# Mutating an antibody Fv against a nucleotidyltransferase domain-containing protein

Target, a nucleotidyltransferase domain-containing protein from Eubacteriales: MKTRTRLENGDVAGFVSTIKEVLSSFPSIAFAYLYGSALESLVVGDVDIAVYFEAAVPPEGQIDMTLSLSANLSAKLGLEVDVRTLNQSPVGYRFEVTGGELLFSRDEHLRSEFVERTWQEYFDFKPQMEQNLRDLLAP

Starting Fv and first reference, numbered sequentially along each chain: VH: EVKLVESGGDLVKPGGSLKLSCAASGFSIFLGLKSWVRQTPDKRLEWVATIENDDTPTYYPDSVKGRFTISRDNAKNTLYLQIDSLKSEDTAIYFCARVRRKIGMTYWGQGTSVTVSS VL: DIVMTQSPATLSVTPGDRVSLSCRASQTAKGRLHWYQQKSHESPRLLIKFANELVSGIPSRFSGSGSGSDFTLSINSVEPEDVGVYYCQNYGPNTFTFGGGTKLEIK

In silico complex, binder last:
């Protein structure tokens, strides 16, 4: 288990800039998010990144690229970096990610539609999920 | 400890300008959403600007668009609001707020007072 | 533009009363609705996120309900410390709209 690293303000700007530079050099990535614990404090254990690939990239290519990006970014930053795909992800994960930090977008129309659809889907089911929980806990 | 301290509020004549500052500590202003919200004398709250980071859009309501500019200095961990062409209706206490998209406006400063009067 | 309408404007109550504060959106907000409390001489404080999720550290006497366009903040048994102004907020990903507020007073 890697030790958590305390980041100073200058270090945060530098590490985010490095991530943006690496990810944006891949034209097959339409947009990317930073999410998870890195957003909450100056002390960082893991860096969680999510990328959305253009439609031409098949699932196997997405997997290969996220593994390669994870390794590359981990080496460059000296942190544990986990890169995951947003394409075909469950709505709960998509909501988690879209509540994070947008790193870059090369297609704002696509990204905006993705966010709106994700939040719409998530909140469409929220009342039903809560009713189901109340029904489960009733005597 | 997360802390936000606003400054730069003043008494200004109509048509004037001010630059408000919000110094942050306990978190990096580089990350996440930051907003300015003002409270007018009648106690109404009005959101007036949002910024995320250098490469993403800034957002404003129509009431201030073109007159207000949100910005930041990451090295100083400081958020700014440039307010131009001031009108009497801009009289308010101006708060900066840290926004966590999955939570809300979780931390607010104490506010800085802007009065627009002839 | 979405308009958030709160009612009543002022609510005067006795400690121990159950109270409900109303917020109506001019367009469907679904669950994108937050509630804030502002006590005298203080900054606003987040109470409820996404219509019905109580924020950590907020007393359990507070609760939220509603979906779509009609939302309610409830205080099960009002305490003297609950005096203040309560605001609803339509909560978008990057943009926000507050209601006009409901002032809660103790008689």
């Amino acid at each position: 288990m890697k030790t958590r690293t305390r980041l100073e303000n200058g270090d945060v700007a530098g590490f985010v800039s490095t991530i943006k530079e690496v990810l944006s050099s891949f034209p097959s990535i339409a947009f990317a998010y930073l999410y998870g614990s890195a957003l909450e404090s100056l002390v960082v254990g893991d860096v969680d990144i999510a990328v959305y690939f253009e439609a031409a990239v098949p699932p196997e290519g997405q997997i290969d690229m996220t593994l390669s990006l994870s390794a590359n970014l981990s080496a460059k930053l000296g942190l544990e970096v986990d890169v995951r795909t947003l394409n075909q992800s469950p709505v709960g994960y998509r909501f988690e990610v879209t509540g994070g930090e947008l790193l870059f977008s090369r297609d704002e129309h696509l990204r905006s539609e993705f966010v709106e659809r994700t939040w719409q889907e998530y909140f469409d089911f929220k009342p039903q999920m809560e009713q189901n929980l109340r029904d489960l806990l009733a005597p | 400890e997360v802390k936000l301290v606003e400054s730069g509020g003043d008494l200004v004549k109509p048509g004037g300008s001010l630059k408000l500052s919000c110094a942050a500590s306990g978190f990096s202003i580089f990350l996440g959403l930051k907003s300015w919200v003002r409270q007018t004398p009648d106690k109404r709250l009005e959101w007036v600007a949002t910024i995320e980071n250098d490469d993403t859009p800034t957002y404003y309501p129509d009431s201030v668009k073109g007159r207000f500019t949100i910005s930041r200095d990451n090295a100083k961990n400081t958020l700014y609001l440039q307010i131009d062409s001031l009108k009497s209706e801009d009289t308010a206490i101006y708060f900066c707020a840290r926004v966590r998209r999955k939570i809300g406006m979780t931390y607010w400063g104490q506010g800085t007072s802007v009065t627009v009067s002839s | 533009d979405i308009v958030m309408t709160q009612s009543p404007a002022t609510l005067s109550v006795t400690p121990g009363d159950r109270v409900s504060l109303s917020c109506r959106a001019s367009q469907t907000a679904k669950g994108r609705l937050h509630w804030y409390q502002q006590k005298s001489h203080e900054s606003p404080r987040l109470l409820i996120k996404f219509a019905n999720e109580l924020v950590s550290g907020i007393p359990s006497r507070f609760s939220g309900s509603g979906s779509g366009s009609d939302f309610t903040l409830s205080i099960n048994s009002v305490e003297p410390e609950d005096v203040g102004v309560y605001y609803c907020q339509n909560y978008g990903p990057n943009t926000f709209t507050f209601g006009g507020g409901t002032k809660l007073e103790i008689k």

However plausible they look, all structures and binding effects here are computed rather than measured.

## Heavy-chain F30V and L31I, light-chain K30Y

What follows from reshaping two hydrophobic CDR-H1 residues and removing a CDR-L1 charge?

Result: Predicted affinity is about unchanged, and the reference stays. Heavy-chain Val30 covers target Val12, Ala13 and Val16 as phenylalanine does, while Ile31 loses target Glu101. Light-chain Tyr30 trades a salt bridge with target Asp124 for a hydrogen bond to Gln120, possibly an even exchange.

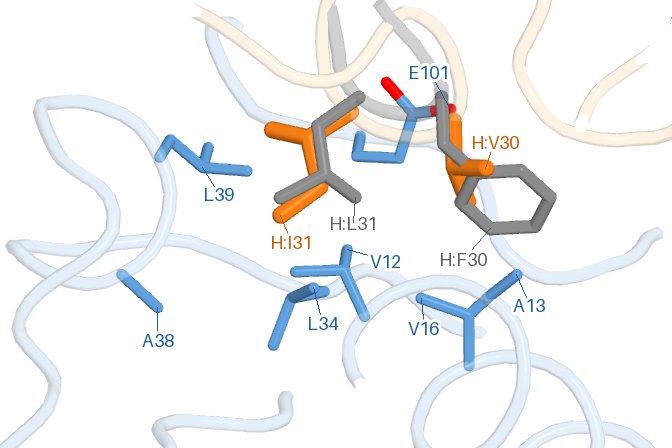
Heavy-chain F30V and L31I near target Val12, Val16 and Leu39, with old side chains gray, new ones orange and target residues blue. Here and below, any dashes link polar atoms that lie close in one sampled model; only those that persist from model to model count as bonds in the text.

## Heavy-chain L31V and K102Y, light-chain G31W

How do new aromatics in CDR-H3 and CDR-L1 fare alongside a smaller CDR-H1 residue?

Result: The predicted effect is neutral. Heavy-chain Val31 loses target Glu101, and Tyr102 exchanges the salt bridge to target Glu96 for contact with Val115 and Trp119. Light-chain Trp31 meets target Trp119 and Phe123, but light-chain Arg32 leaves them, so packing seems redistributed rather than added.

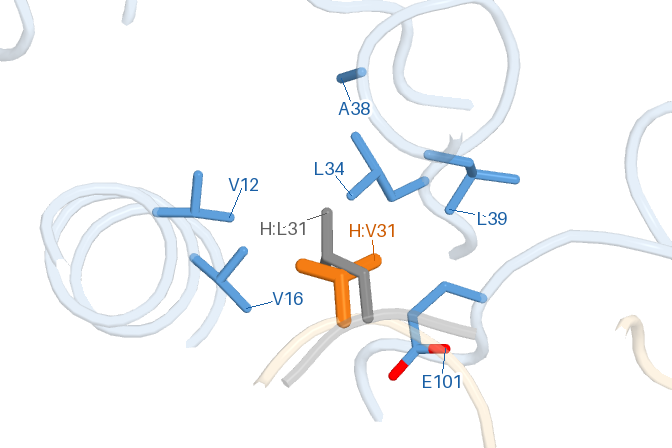
Heavy-chain L31V beside target Val12, Leu39 and Glu101.

## Heavy-chain G32N and N53S, light-chain K30R

Do polar substitutions across CDR-H1, CDR-H2 and CDR-L1 matter?

Result: The modelled interface holds level. Both heavy-chain positions lose their hydrogen bonds to target Glu101. Light-chain Arg30, still positive, preserves the salt bridge to target Asp124, and a new bond from heavy-chain Arg101 to the target Thr98 backbone may compensate.

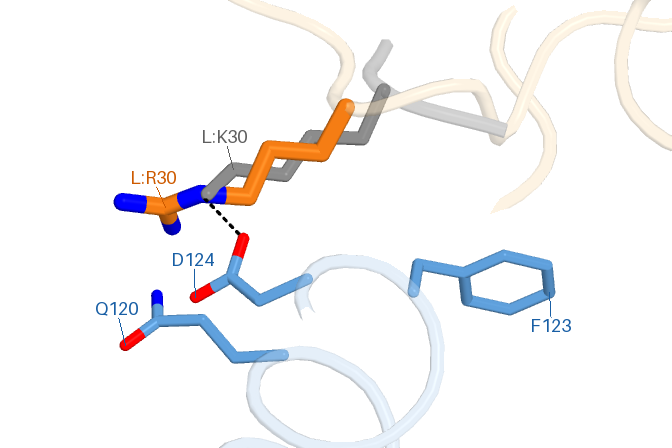
Light-chain K30R with target Gln120, Phe123 and Asp124.

## Heavy-chain S28M and R101H, light-chain K30Y

What if a CDR-H3 arginine becomes histidine, with methionine and tyrosine introduced elsewhere?

Result: Predicted affinity decreases sharply. No reliable pose emerges, so new contacts cannot explain why. In the reference, heavy-chain Arg101 lies against target Gly99 and bonds to the Gly100 backbone, which a shorter, mostly neutral histidine might not manage. S28M could also contribute.

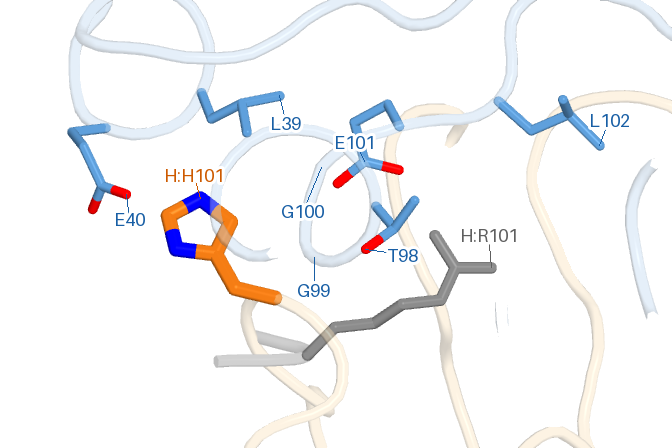
Heavy-chain R101H with target Thr98, Gly99 and Gly100.

## Heavy-chain F30V and P57V, light-chain P93L

What happens when F30V accompanies the replacement of prolines in CDR-H2 and CDR-L3?

Result: The modelled interface improves greatly, and this variant becomes the reference. Heavy-chain Val57 reaches target Leu102 and Glu108, where proline has no lasting contact, and heavy-chain Asp54 gains a backbone-to-backbone hydrogen bond with target Leu102. Heavy-chain Val30 retains target Ala13 and Val16, and light-chain Leu93 retains target Val115. Removing prolines may let the loops settle closer, though no mutation is isolated.

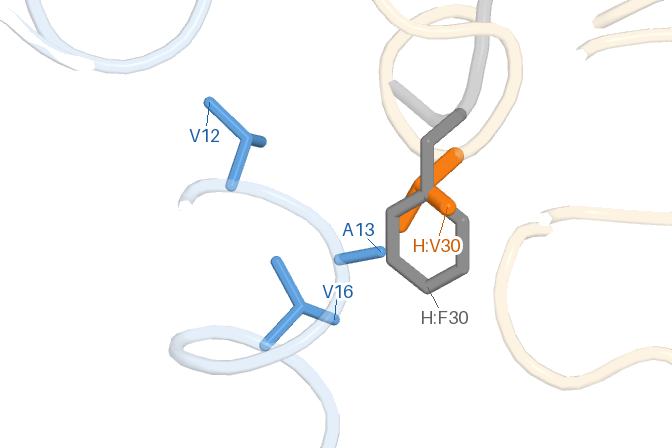
Heavy-chain F30V beside target Val12, Ala13 and Val16.

## Heavy-chain G32S and N53A, light-chain K30Y

Does it matter if CDR-H2 loses an amide while serine and tyrosine enter other loops?

Result: Predicted affinity hardly moves. Heavy-chain Ser32 and Ala53 give up hydrogen bonds to target Glu101 and Lys20, respectively. Light-chain Tyr30 rests against target Gln120 instead of pairing with Asp124. These polar links appear dispensable.

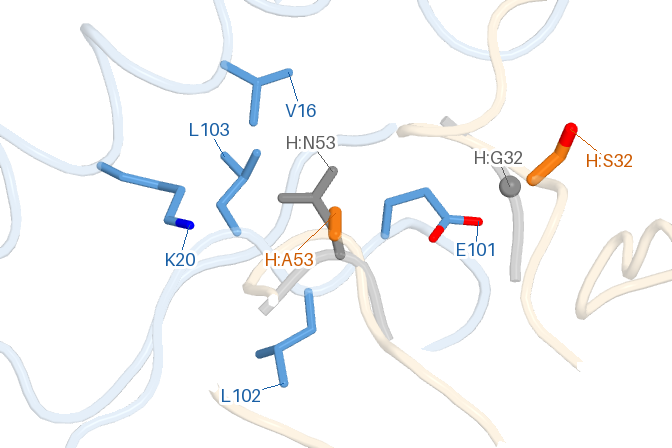
Heavy-chain G32S and N53A near target Lys20, Glu101 and Leu102.

## Heavy-chain E52D and N53D, light-chain R32L

What comes of a more acidic CDR-H2 and a leucine in CDR-L1?

Result: This combination is expected to hurt badly. Heavy-chain Asp53 brings negative charge near target Glu101, and neighbouring heavy-chain Asp54 loses its backbone bond to target Leu102, suggesting that repulsion shifts the loop. Heavy-chain Asp52 still touches that leucine. Light-chain Leu32 forfeits the salt bridge to target Glu116.

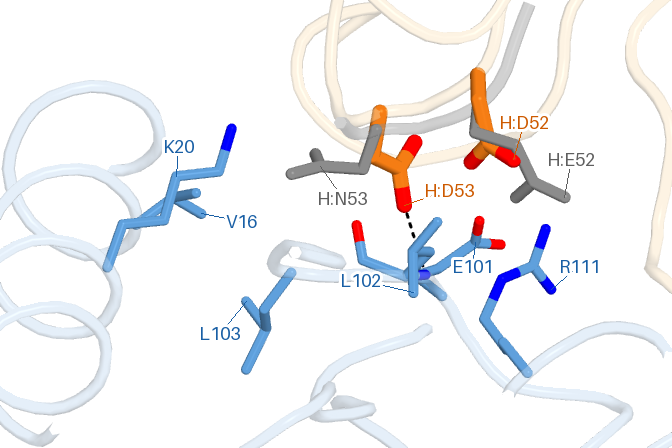
Heavy-chain E52D and N53D with target Lys20, Glu101 and Leu102.

## Heavy-chain L31I, R98D and R100L

How does L31I fare when two CDR-H3 arginines are also replaced?

Result: The predicted effect is strongly negative, and the complex cannot be modelled with confidence. In the reference, heavy-chain Arg100 pairs with target Glu40, while Arg98 only grazes target Leu39. Since L31I is tolerated earlier, losing positive charge near this acidic target loop is the likelier cause.

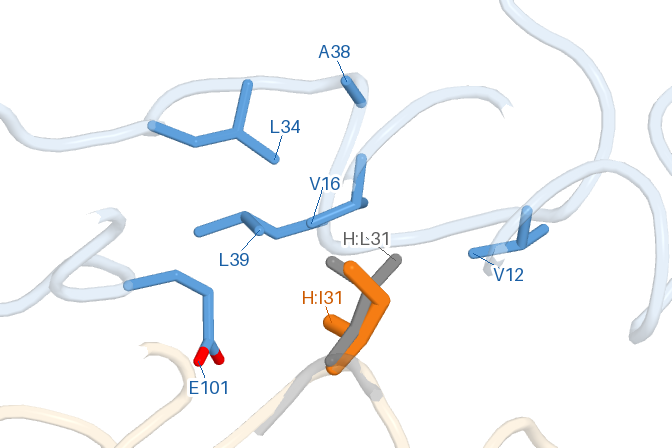
Heavy-chain L31I with target Val12, Leu34 and Leu39.

## Heavy-chain E52I, D54I and Y59H

What if CDR-H2 swaps two acids for isoleucines and its tyrosine for histidine?

Result: The modelled interface deteriorates markedly. Heavy-chain Ile52 leaves target Leu102, and His59 lacks tyrosine's hydrogen bond to target Arg111. Heavy-chain Ile54 touches target Leu103 but loses the bonds to the Leu102 and Ser105 backbones. Hydrophobic bulk seems a poor substitute for hydrogen bonding along this strand.

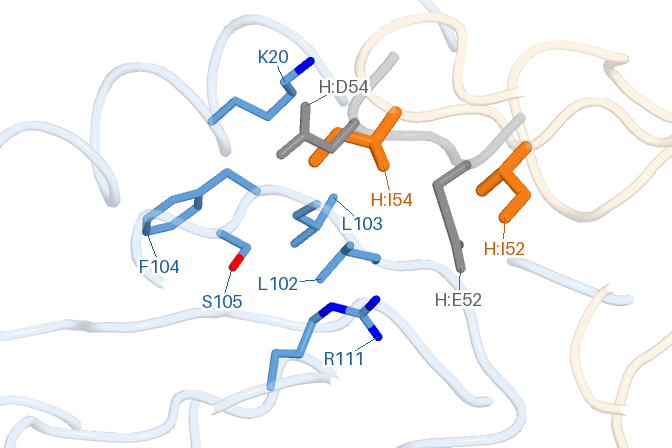
Heavy-chain E52I and D54I beside target Leu102, Leu103 and Ser105.

## Heavy-chain E52I and N53W, light-chain F50I

How does a more hydrophobic CDR-H2 combine with removing a CDR-L2 ring?

Result: Predicted affinity decreases steeply. Heavy-chain Trp53 spreads over target Val16, Lys20 and Leu103, yet heavy-chain Ile52 loses its packing against target Leu102, and heavy-chain Asp54 its backbone bond there. Light-chain Ile50 keeps target Phe123 but loses Trp119 and Lys126. The added bulk apparently cannot repay these losses.

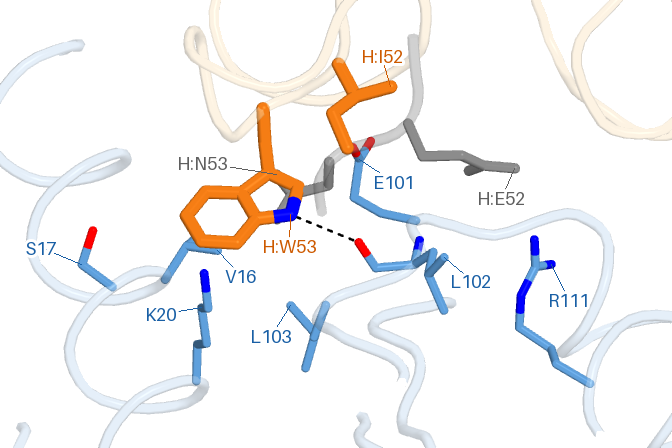
Heavy-chain E52I and N53W near target Val16, Lys20 and Leu102.

## Heavy-chain D54N and R100L, light-chain K30N

What does neutralizing a charge in each of three loops do?

Result: These mutations are expected to hurt substantially. Heavy-chain Asn54, though similar to aspartate in size, only skims target Leu102 and Phe104. Heavy-chain Leu100 and light-chain Asn30 lose salt bridges to target Glu40 and Asp124, respectively. The latter is expendable in other variants, pointing toward the heavy-chain mutations.

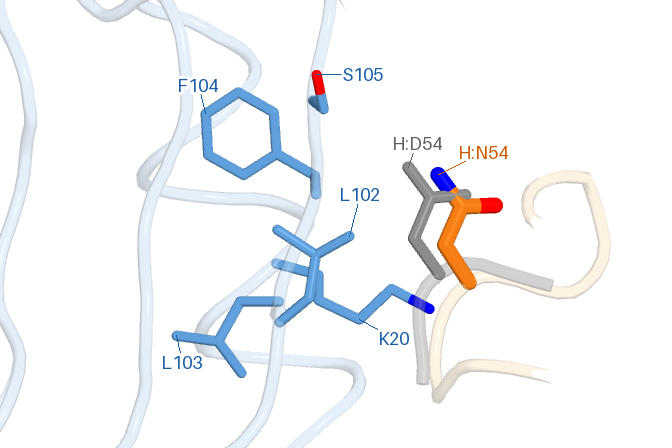
Heavy-chain D54N with target Lys20, Leu102 and Phe104.

## Heavy-chain Y59D, R101K and K102Y

What follows when CDR-H2 gains an acid and two basic CDR-H3 residues change?

Result: The predicted effect is large and negative. Heavy-chain Asp59 loses the bond to target Arg111 despite its complementary charge, perhaps because it is too short. Heavy-chain Lys101 only brushes target Gly99, and Tyr102 drops the salt bridge to target Glu96. K102Y is tolerated earlier, making the other mutations more suspect.

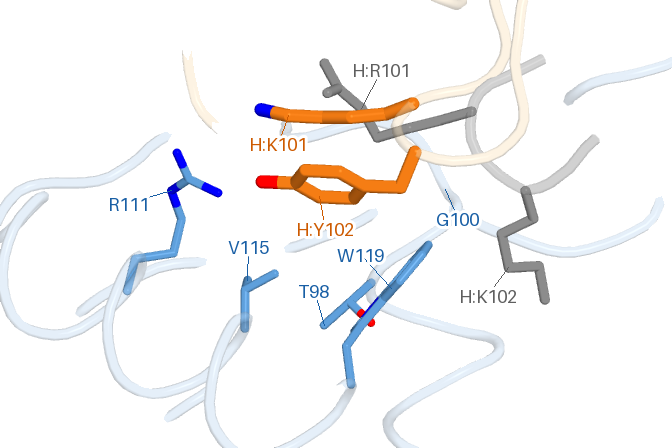
Heavy-chain R101K and K102Y near target Gly100, Val115 and Trp119, with the old binder laid onto the new pose.

## Heavy-chain F27G and N53T, light-chain R32Y

What if CDR-H1 loses a ring, CDR-L1 gains one and CDR-H2 takes a threonine?

Result: Predicted affinity stays about the same. Heavy-chain position 27 remains peripheral, and Thr53 bonds to target Glu101 instead of Lys20. Light-chain Tyr32 exchanges the salt bridge with target Glu116 for contact with Phe95. A new salt bridge between heavy-chain Asp54 and target Lys20 may help balance the losses.

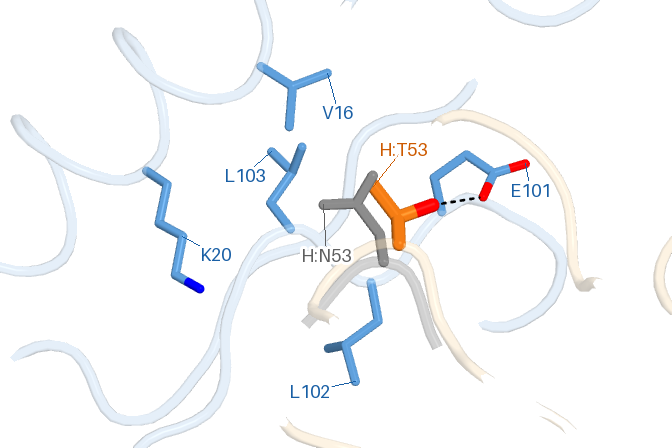
Heavy-chain N53T beside target Lys20 and Glu101.

## Heavy-chain L33M and N53A, light-chain K30Y

How do N53A and K30Y behave with a flexible methionine in CDR-H1?

Result: The modelled interface is no better or worse overall. Heavy-chain Met33 bonds through its backbone to target Glu101. Heavy-chain Ala53 and light-chain Tyr30 again shed polar links to target Lys20 and Asp124, at little apparent cost.

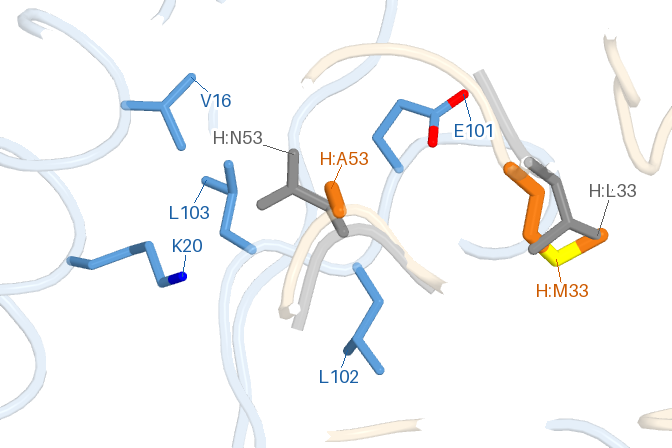
Heavy-chain L33M and N53A near target Lys20, Glu101 and Leu102.

## Heavy-chain S28Y and N53A, light-chain N52T

What happens when a CDR-H1 serine grows into tyrosine and two asparagines are replaced?

Result: Predicted affinity increases, making this variant the reference. Heavy-chain Tyr28 keeps serine's packing against target Asn9 and Val12 and extends to Leu7 and Leu42, hydrogen bonding to both backbones. Light-chain Thr52 loses target Lys126, while target Lys20 switches from heavy-chain position 53 to a salt bridge with Asp54. Tyrosine's ring and hydroxyl plausibly supply the gain, although S28Y is not tested alone.

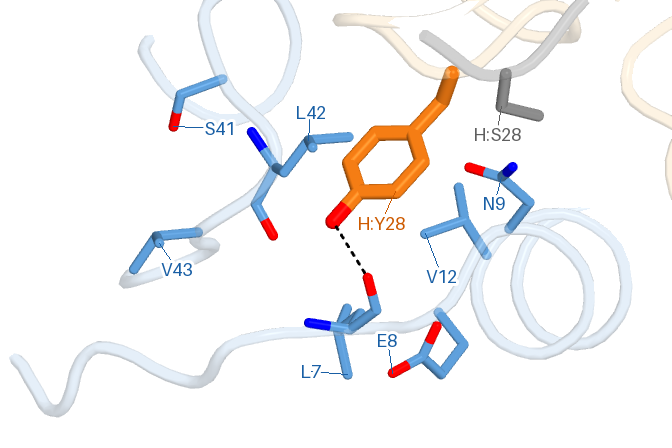
Heavy-chain S28Y among target Leu7, Asn9, Val12 and Leu42.

## Heavy-chain K34I, A53P and Y59F

What does removing a CDR-H1 charge do when CDR-H2 gains a proline and loses a hydroxyl?

Result: The modelled interface deteriorates severely, so the reference stands. Heavy-chain Phe59 cannot make tyrosine's hydrogen bond to target Arg111. Heavy-chain Pro53 adds contact with target Glu101 and Leu102 but may constrain its loop. Heavy-chain position 34 has no stable target contact either way, so any effect there is probably indirect.

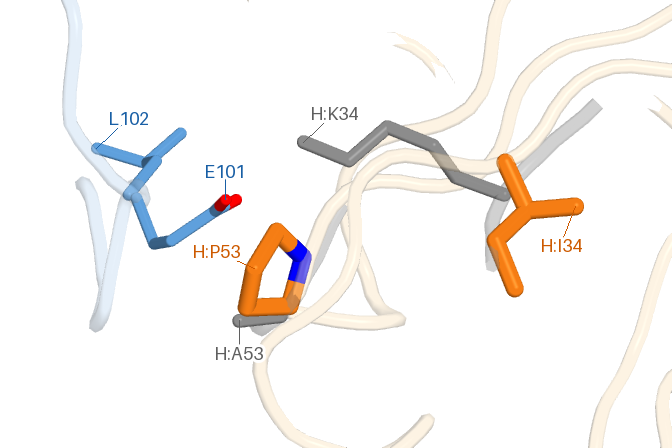
Heavy-chain A53P and K34I with target Glu101 and Leu102.

## What this target wants from a binder

The best design carries heavy-chain S28Y, F30V, N53A and P57V with light-chain N52T and P93L. Its interface is confidently modelled, and its predicted affinity is far above that of the starting Fv.

Final sequence: VH: EVKLVESGGDLVKPGGSLKLSCAASGFYIVLGLKSWVRQTPDKRLEWVATIEADDTVTYYPDSVKGRFTISRDNAKNTLYLQIDSLKSEDTAIYFCARVRRKIGMTYWGQGTSVTVSS VL: DIVMTQSPATLSVTPGDRVSLSCRASQTAKGRLHWYQQKSHESPRLLIKFATELVSGIPSRFSGSGSGSDFTLSINSVEPEDVGVYYCQNYGLNTFTFGGGTKLEIK

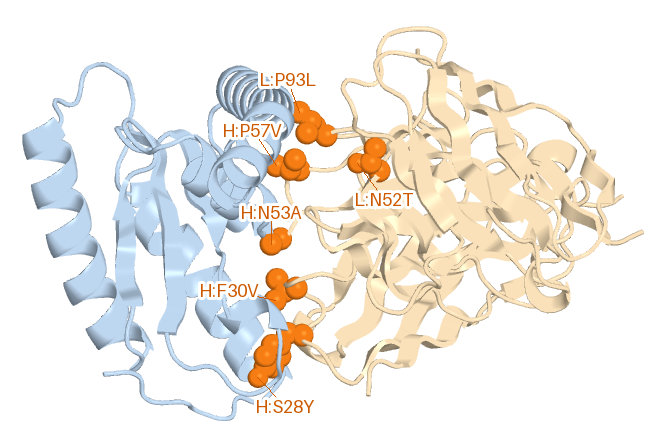
The final complex, with the target pale blue, the binder pale orange and side chains that differ from the start as orange spheres.

The predictions favor a CDR-H2 seated along the target strand from Leu102 to Ser105. This involves heavy-chain Asp54 for hydrogen bonds and a salt bridge, a compact hydrophobic Val57, and Tyr59 with its hydroxyl reaching target Arg111. In CDR-H1, they favor tyrosine at 28 and aliphatic residues at 30 and 31. CDR-H3 appears to need long basic side chains, with heavy-chain Arg100, Arg101 and Lys102 facing target Glu40, Gly99 and Glu96, though Lys102 is more negotiable.

Light-chain Phe50 and Leu93 supply hydrophobic cover for target Val115, Trp119 and Phe123, flanked by salt bridges from light-chain Arg32 and Glu53 to target Glu116 and Lys126. Light-chain position 30 is permissive, and heavy-chain position 53 accepts alanine, serine, threonine or asparagine.

The predictions disfavor disturbing heavy-chain Asp54 or Tyr59, removing CDR-H3 arginines, and putting aspartate, tryptophan or proline at heavy-chain position 53. Because the mutations come in groups, each single-position preference remains an inference.